# Reshaping an antibody interface against a DUF4873 protein

The target is a DUF4873 domain-containing protein from Actinomycetota: MTETMTETYTGPVRVLLTDGAVLTTGQAQLEPDPETGSWRGTLQVLRGTAVAGKALVVDIEIPGGGKGRAQLVPVGEQGDRSYSKVIGLGSRPF

The starting antibody Fv, with each chain numbered sequentially, is: VH: QVQLVQSGAEVKKPGSSVKVSCKVSGGTFSNLEINWVRQAPGQGLEWMGRILIIWGFSNYAQKFQGRVTITADESTSTAYMELSSLRSEDTAVYYCARDKPRIGLDIWGQGTMVTVSS VL: DIQMTQSPSSLSASVGDRVTITCQASQDISNDLNWYQHKPGKAPNLLISDASKRQTGVPSRFSGSGSGTHFTFTISSLQPEDIATYYCQHGWQSPYITFGQGTKLEIK

Modelled complex:
């Protein structure tokens, strides 16, 4: 591993309740935070979904089945999209 | 090492607008969240808003909604804050800062003094 | 919006004194509270994250504690260079960031 290579994820995700029920899908930008041992990012979902505009604890799942628990913090809406910060609460999914 | 360098001091008349720049060096510009914070003389720190650069999404403190616009230009790695309909109480030092979730506003620009006087 | 109320608004203390500043949040914010030092002519400086985690390079005389709605910031032995205004700030519990009103610290 060199400092010029980063393991980030930008792409589709599933957003699940902690009991495993799928709430919605979205687009995410996710990155590690090696200084704190956590992970973080942002999430874009359609307006009007169960996730939109809500501060929730969820699981974020990427293609290939990696999952990570996160706190969502809504930051607002633009057009047909709702945006949230993603604050990792454990192991990263990517 | 991420560094934030702001544009120079400005003197403005009431009713005009100001646009302060925040040039980023280091890091990956599109992955940053840039926040704008001001301090008027004798006052505390006041958050104005943020931009999520990768999405081109900005949101603002309710006090500034309708007067502030926060944008980014990926080609120049520069974020901007524009405040319109200036009043004397908008005289302040304006800062840009990077937010890092679970850490806070850990990297700040040097500040830009904006003076609004007739 | 989450309101942050600091106490006291200002205080004077002598070099070597223990200084304590408090911050009340209008709702439970868990440990989501950061502390900043702001010296005249400089940008604000992040000292403490998540209520108690001292940032790299911050002297050990600075500490923070608390959770929920009540938080404290302590300087164990005040130094002349600690003249500043100190701010609390919640970081990730709300889409709208707010700072406390600040505590101006002076040396007698």
């Amino acid at each position: 591993m060199t400092e010029t290579m980063t393991e980030t994820y930008t792409g589709p995700v599933r957003v699940l309740l902690t009991d495993g029920a799928v709430l919605t899908t979205g687009q995410a930008q996710l990155e590690p935070d090696p200084e704190t041992g956590s992970w973080r990012g942002t999430l874009q979902v359609l307006r009007g979904t169960a996730v939109a505009g809500k501060a929730l604890v969820v699981d974020i799942e990427i293609p290939g089945g990696g999952k990570g628990r996160a706190q969502l913090v809504p930051v607002g809406e633009q057009g047909d999209r709702s945006y949230s910060k993603v604050i990792g609460l454990g192991s990263r999914p990517f | 090492q991420v560094q934030l360098v702001q544009s120079g001091a400005e003197v403005k008349k009431p009713g005009s607008s100001v646009k302060v720049s925040c040039k980023v060096s280091g890091g990956t510009f599109s992955n940053l969240e840039i926040n704008w914070v001001r301090q008027a003389p004798g006052q505390g720190l006041e958050w104005m808003g943020r931009i999520l650069i990768i999405w081109g999404f900005s949101n603002y403190a309710q006090k500034f909604q309708g007067r502030v616009t926060i944008t980014a230009d990926e080609s120049t790695s520069t974020a901007y804050m524009e405040l319109s309909s200036l009043r004397s109480e908008d005289t302040a030092v304006y800062y840009c800062a990077r937010d890092k979730p679970r850490i806070g506003l850990d990297i700040w620009g040097q500040g830009t003094m904006v003076t609004v006087s007739s | 919006d989450i309101q942050m109320t600091q106490s006291p608004s200002s205080l004077s203390a002598s070099v070597g004194d223990r200084v304590t500043i408090t911050c009340q949040a209008s709702q439970d914010i868990s440990n989501d509270l950061n502390w900043y030092q702001h010296k005249p002519g400089k940008a604000p400086n992040l000292l403490i994250s998540d209520a108690s985690k001292r940032q790299t390079g911050v002297p050990s005389r600075f500490s923070g504690s608390g959770s929920g709605t009540h938080f404290t910031f302590t300087i164990s032995s005040l130094q002349p260079e600690d003249i500043a205004t100190y701010y609390c700030q919640h970081g990730w519990q709300s889409p709208y960031i707010t700072f406390g009103q600040g505590t101006k610290l002076e040396i007698k």

All structures and binding outcomes here are computed predictions, not measurements.

## The light-chain loops and their heavy-chain neighbors

The first design is L:Gln55Arg/L:Trp92Tyr (H: and L: mark the antibody's heavy and light chains, and target residues have no prefix). L:Gln55 in CDR-L2 has no lasting contact with the target, while L:Trp92 in CDR-L3 rests against Gln71 and Ile87. The resulting complex is predicted to hold together far more tightly than the starting one, so this design becomes the baseline on which further mutations are made.

L:Arg55 forms a salt bridge with Glu35, which H:Lys100 gives up, and L:Tyr92 keeps the Ile87 contact. Elsewhere, H:Asn31 meets Gln29 and the H:Gly56 backbone hydrogen-bonds to Gln78. A long, positive side chain reaching an acidic loop plausibly helps, though the two mutations are not separated here.

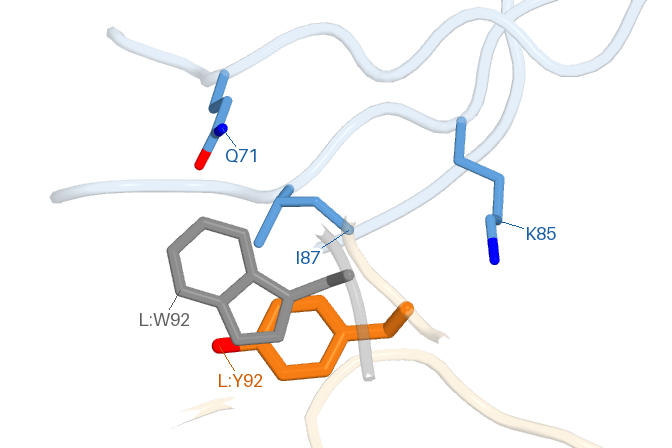
L:Trp92Tyr, with the old side chain in gray, the new one in orange, and target residues Gln71, Lys85 and Ile87 in blue. Dashes in these pictures mark polar contacts in a single prediction; the discussion ignores those that don't recur across predictions.

Next comes H:Trp55Leu/L:Gln93Arg. H:Trp55 in CDR-H2 covers Gln27, Ala28, Gln44 and Tyr83 and hydrogen-bonds to Thr42, while L:Gln93 only grazes Gln71 and Val73. Once both mutations are in the sequence, predicted affinity is lower, and the baseline stays.

The antibody shifts on the target. H:Leu55 touches just Thr42 and Tyr83, nearby contacts with Gln29 disappear, and L:Arg93 hydrogen-bonds to Gln71. That new bond probably cannot make up for losing the broad indole ring.

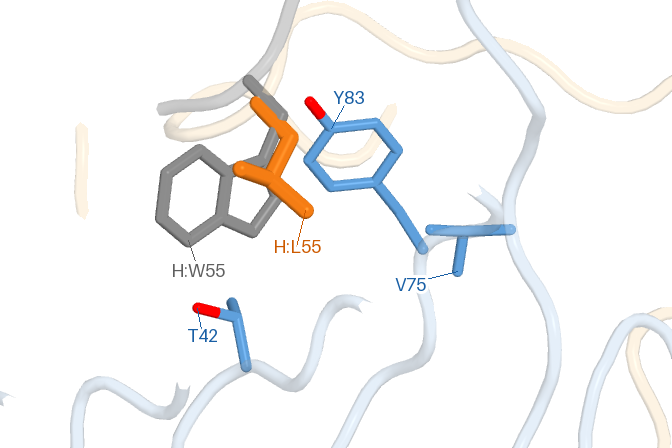
H:Trp55Leu near Thr42, Val75 and Tyr83, with the old binder laid onto the new pose.

H:Pro101Leu/L:Gln93Asn changes a CDR-H3 proline lying against Arg40 and Ile87, along with the same peripheral glutamine. This variant's modeled grip is far looser than before, and it is dropped.

H:Leu101 keeps the proline's partners and adds Lys85, while L:Asn93 skims Ala55 and Val73. These contacts do not explain the loss, and neither mutation can be blamed individually.

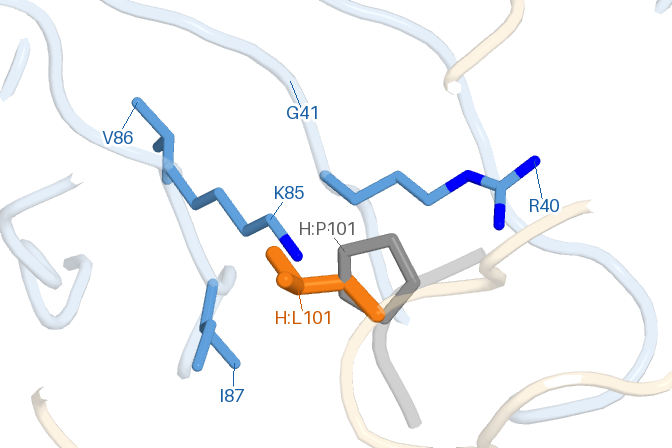
H:Pro101Leu beside Arg40, Lys85 and Ile87.

L:Ile97Pro alters a CDR-L3 residue that makes no consistent contact with the target. Taken alone, this mutation is expected to give tighter binding, and it joins the baseline.

The proline does not engage the target either, but hydrogen bonds appear from the H:Ser58 backbone to Gln78 and from H:Arg102 to the Gly88 backbone. Proline restricts backbone motion, so it may act indirectly by settling the neighboring loops.

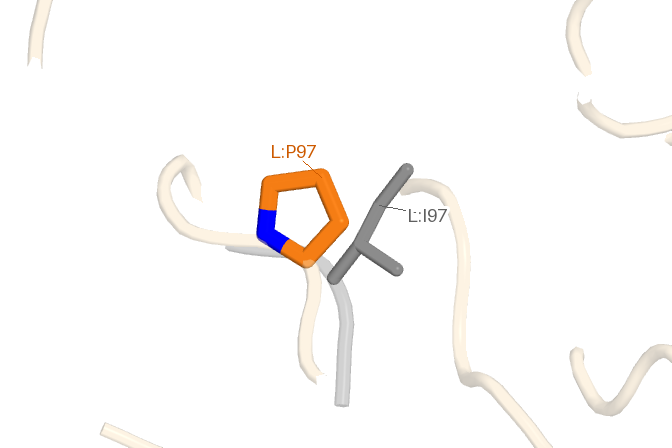
L:Ile97Pro, with no target residue near enough to be drawn.

## The strand surface and its charged surroundings

H:Trp55Tyr/H:Phe57Lys replaces both CDR-H2 aromatics: the tryptophan spanning Gln27 to Tyr83 across the target's strands, and the phenylalanine lying along Val75, Gly76, Glu77, Gln78 and Tyr83. The complex is predicted to be far weaker than the baseline's, and the pair is discarded.

No reliable binding arrangement emerges, so new contacts cannot be read. Shrinking one ring and trading the other for a flexible, charged chain likely removes much of the flat surface that meets the strands.

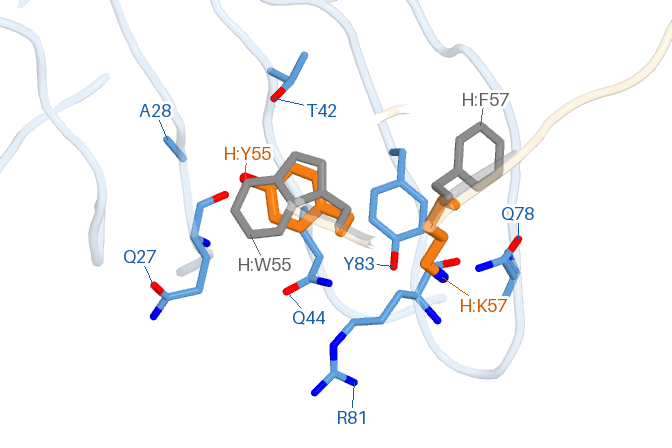
H:Trp55Tyr/H:Phe57Lys laid onto the earlier pose, near Gln27, Thr42, Gln44, Gln78 and Tyr83.

L:Arg55Gln/L:Pro95Tyr restores glutamine at the position paired with Glu35 and replaces a CDR-L3 proline that touches Val75. With these mutations in place, computed affinity falls, so neither is kept.

L:Tyr95 spreads over Pro74, Val75 and Gly76, but the Glu35 salt bridge is gone, as is one between H:Lys100 and Glu31. The lost charge pairing may outweigh the wider contact.

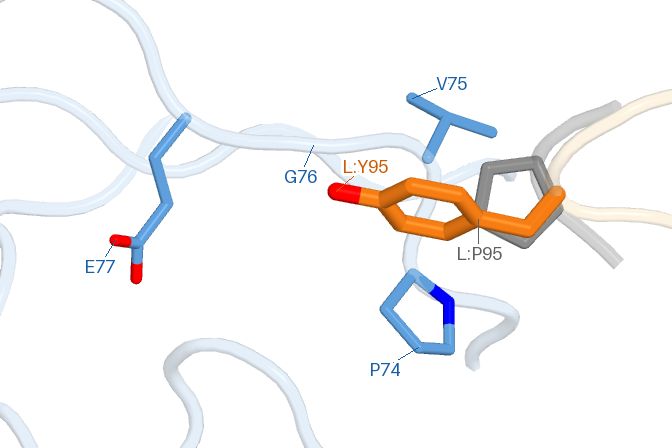
L:Pro95Tyr beside Pro74, Val75, Gly76 and Glu77.

L:Arg55Tyr changes only the arginine that pairs with Glu35. The variant's predicted hold on the target is looser, and arginine stays.

Tyrosine finds no stable partner. L:Tyr92 picks up Val73, while H:Ser58 loses its bond to Gln78. This single mutation suggests that the position needs positive charge, which a large neutral side chain cannot supply.

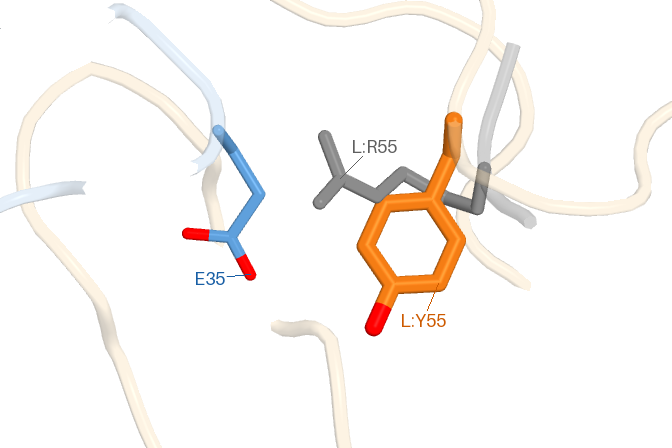
L:Arg55Tyr and the target's Glu35.

H:Glu33Ser replaces a CDR-H1 glutamate that forms a salt bridge with Lys85. On its own, the mutation is expected to weaken binding greatly, and it is not carried forward.

The antibody can no longer be placed on the target with confidence. Serine is short and neutral, and H:Arg50 sits close to Lys85 in the starting design, so the glutamate may both hold the lysine and offset repulsion between those positive charges.

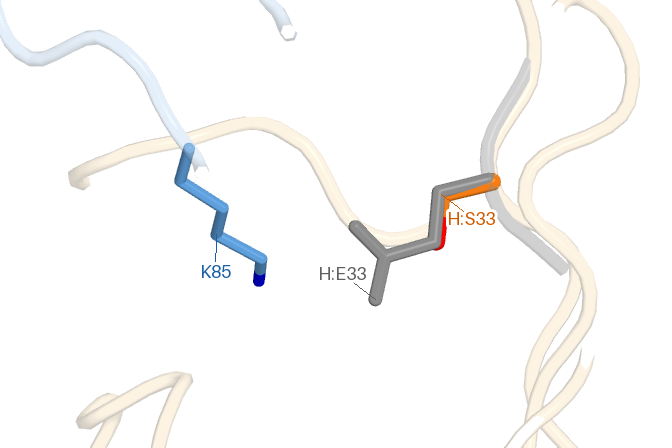
H:Glu33Ser laid onto the earlier pose, next to Lys85.

## CDR-H2 along the target's strands

In H:Gly56Leu/H:Asn59Tyr, both original residues make hydrogen bonds: the glycine through its backbone to Gln78, the asparagine to the backbone of Val75. The modeled complex is much less tightly bound, leaving the baseline unchanged.

Its geometry is too uncertain to assign contacts. Bulkier side chains might crowd this close approach to the strand or distort the loop, and either mutation could be responsible.

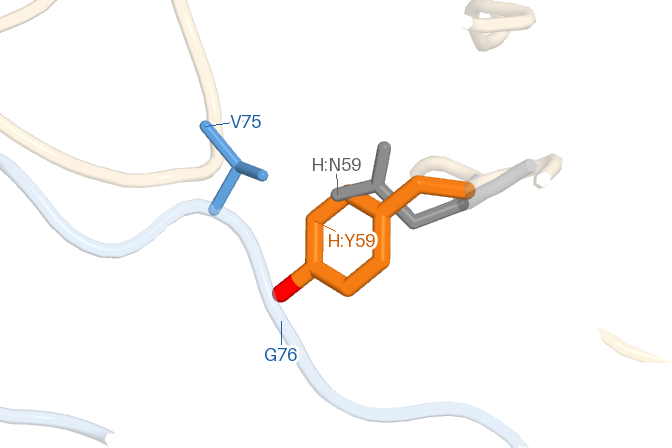
H:Asn59Tyr laid onto the earlier pose, beside Val75 and Gly76.

H:Phe57Tyr/L:Tyr92Trp adds a hydroxyl to the ring lying along Val75 to Gln78 and returns tryptophan to the light-chain position touching Ile87. Once these are introduced, affinity is predicted to drop, and the design is set aside.

H:Tyr57 keeps the phenylalanine's partners and L:Trp92 adds Val73. However, H:Gly56, H:Ser58 and H:Asn59 lose their hydrogen bonds to the strand. H:Lys100 regains Glu35, but the like-charged H:Asp106 also approaches that glutamate. The lost hydrogen bonds are a plausible cost, even with the ring's own contacts preserved.

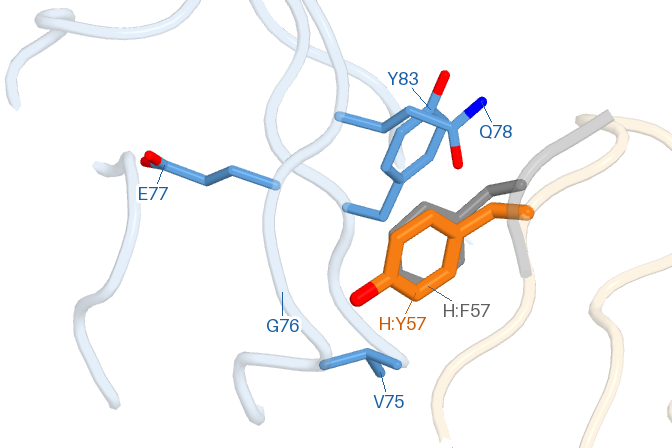
H:Phe57Tyr with Val75, Gly76, Glu77, Gln78 and Tyr83.

H:Leu52Ser/H:Phe57Ser puts serines in place of the leucine resting on Thr42 and the phenylalanine covering Val75 to Gln78 and Tyr83. The computed grip is far looser, so both original residues remain.

No dependable pose is found. Small polar side chains probably leave unfilled the space that the hydrophobic residues occupy against the strands.

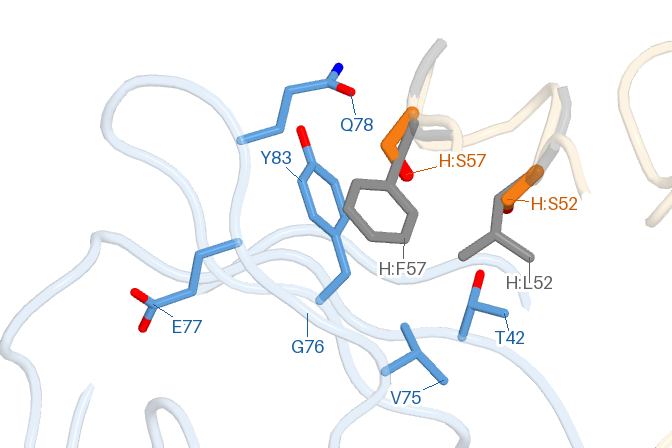
H:Leu52Ser/H:Phe57Ser laid onto the earlier pose, near Thr42, Val75, Gln78 and Tyr83.

H:Leu52Ile/H:Asp99Thr alters the same Thr42 contact together with a CDR-H3 aspartate that forms a salt bridge with Lys85. Taken as a pair, these mutations are expected to give much weaker binding, and they are rejected.

Again the binding arrangement is unresolved. Losing an acid beside Lys85 would fit the H:Glu33Ser result, although isoleucine's branching near the backbone could also disturb the fit.

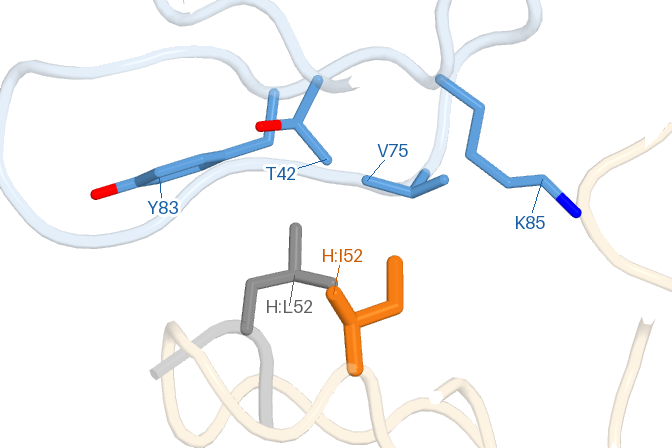
H:Leu52Ile with Thr42, Val75, Tyr83 and Lys85.

H:Gly56Asn/H:Phe57Leu changes the glycine bonded to Gln78 and the adjacent ring that follows the strand. This complex is predicted to bind far less tightly, and the baseline holds.

H:Asn56 preserves the backbone bond, but H:Leu57 reaches only Gln78 and Tyr83, giving up Val75 through Glu77. The H:Ser58 bond to Gln78 and the H:Lys100 bridge to Glu31 also vanish. Leucine seems too small to stand in for the ring, though replacing the flexible glycine may contribute.

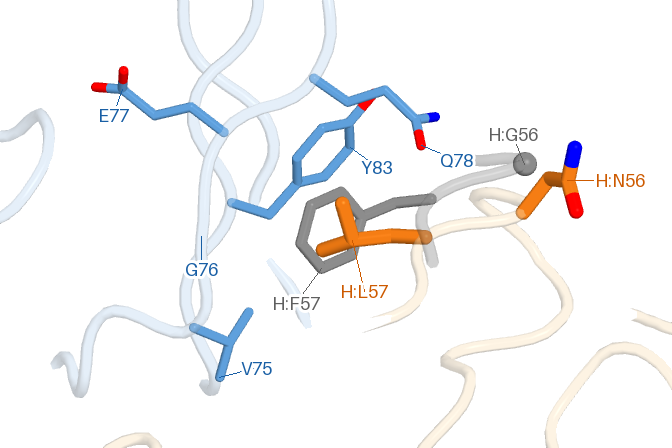
H:Gly56Asn/H:Phe57Leu beside Val75 through Gln78 and Tyr83.

## CDR-H3 and the surrounding loops

H:Arg102Leu replaces an arginine that pairs with Asp33, leans on Ile87 and hydrogen-bonds to the Gly88 backbone. With leucine in the sequence, modeled affinity is lower, so arginine is retained.

Leucine keeps only the Ile87 contact, and the links from H:Ser58 to Gln78 and H:Lys100 to Glu31 are lost too. The likely reason is that a hydrocarbon side chain can mimic arginine's stem but not its charged, hydrogen-bonding tip.

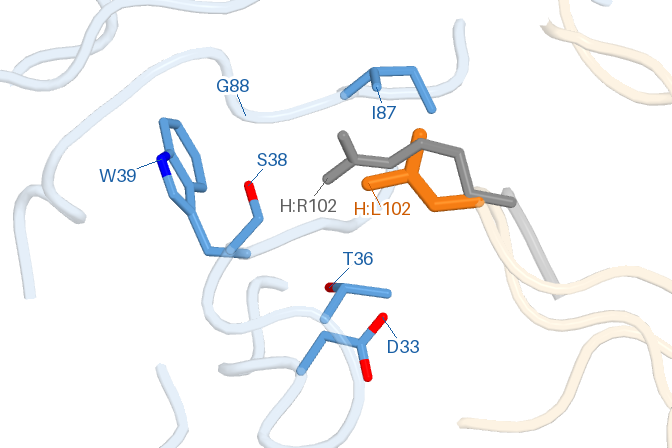
H:Arg102Leu near Asp33, Ile87 and Gly88.

H:Pro101Leu/L:Tyr96His revisits the proline against Arg40 and Ile87, now alongside a CDR-L3 tyrosine with no persistent target contact. The variant's predicted grip is tighter than before, and it becomes the baseline.

H:Leu101 contacts Arg40, Lys85 and Ile87, and its backbone hydrogen-bonds to Arg40. H:Ile103 meets Glu35, H:Arg102 loses its Gly88 bond, and L:His96 makes no regular contact. Leucine offers a backbone NH that proline lacks, which may help. Yet the same leucine, paired with L:Gln93Asn on an earlier baseline, lacks this bond and fares far worse, so any benefit appears to depend on the surrounding sequence.

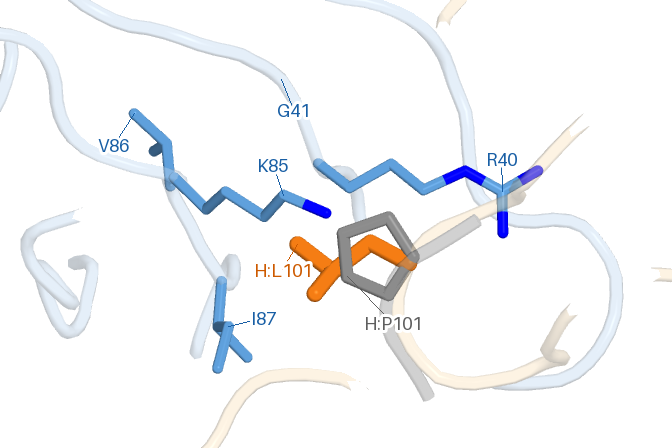
H:Pro101Leu among Arg40, Gly41, Lys85, Val86 and Ile87.

L:Arg55Phe/L:Pro95Tyr places aromatic rings at the positions that pair with Glu35 and touch Val75. Together, they are expected to loosen binding, and neither is adopted.

L:Tyr95 again covers Pro74 through Gly76, while L:Phe55 does not hold on to the target. H:Lys100 takes over the Glu35 salt bridge, apparently without making up the difference. The result fits the other replacements of L:Arg55, though a cost from L:Tyr95 cannot be excluded.

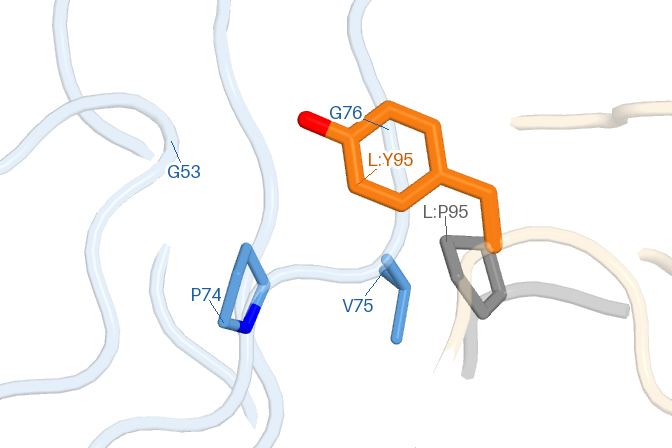
L:Pro95Tyr near Gly53, Pro74, Val75 and Gly76.

H:Trp55Phe/H:Arg102Leu changes the tryptophan that spans the strands and bonds to Thr42, plus an arginine that in this baseline only brushes Ile87. The complex is computed to be far less tightly bound, and the mutations are dropped.

H:Phe55 touches Gln27, Thr42, Gln44 and Tyr83 but loses Ala28 and the hydrogen bond, while H:Leu102 settles against Ile87. Tryptophan's size and ring NH probably both matter, although H:Arg102Leu is also unfavorable by itself on the previous baseline.

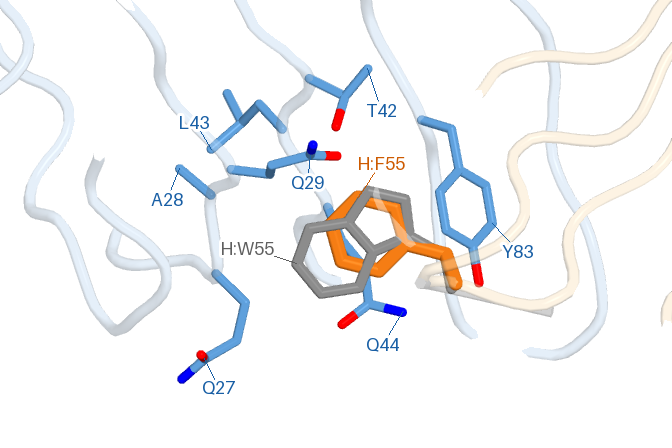
H:Trp55Phe with Gln27, Ala28, Thr42, Gln44 and Tyr83.

## The interface as a whole

The best design carries H:Pro101Leu/L:Gln55Arg/L:Trp92Tyr/L:Tyr96His/L:Ile97Pro. Its interface is modeled with confidence, and it is predicted to bind far more tightly than the starting antibody.

Its sequence is: VH: QVQLVQSGAEVKKPGSSVKVSCKVSGGTFSNLEINWVRQAPGQGLEWMGRILIIWGFSNYAQKFQGRVTITADESTSTAYMELSSLRSEDTAVYYCARDKLRIGLDIWGQGTMVTVSS VL: DIQMTQSPSSLSASVGDRVTITCQASQDISNDLNWYQHKPGKAPNLLISDASKRRTGVPSRFSGSGSGTHFTFTISSLQPEDIATYYCQHGYQSPHPTFGQGTKLEIK

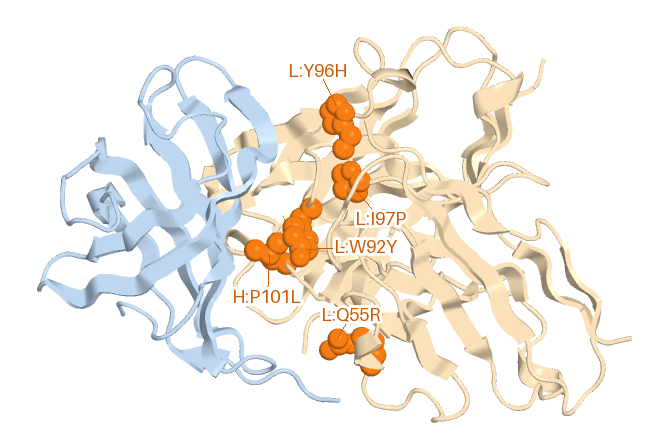
The whole final complex, with the target in pale blue, the binder in pale orange, and side chains that differ from the start as orange spheres.

The predictions favor a binder that covers the target's strands with broad aromatic side chains, specifically H:Trp55 and H:Phe57. Around them, H:Leu52 rests on Thr42, and H:Gly56, H:Ser58 and H:Asn59 hydrogen-bond to the stretch from Val75 to Gln78. They also favor matched charges: the acids H:Glu33 and H:Asp99 at Lys85, and the bases L:Arg55 at Glu35 and H:Lys100 at Glu31.

Near Ile87, the preferred design uses hydrophobic H:Leu101 and aromatic L:Tyr92, each gained alongside another mutation. L:Pro97 appears to help without a direct contact. The predictions argue against shrinking or substituting the CDR-H2 rings, crowding that loop, removing the acids beside Lys85, or giving up the positive charge of L:Arg55, even in exchange for wider contact elsewhere.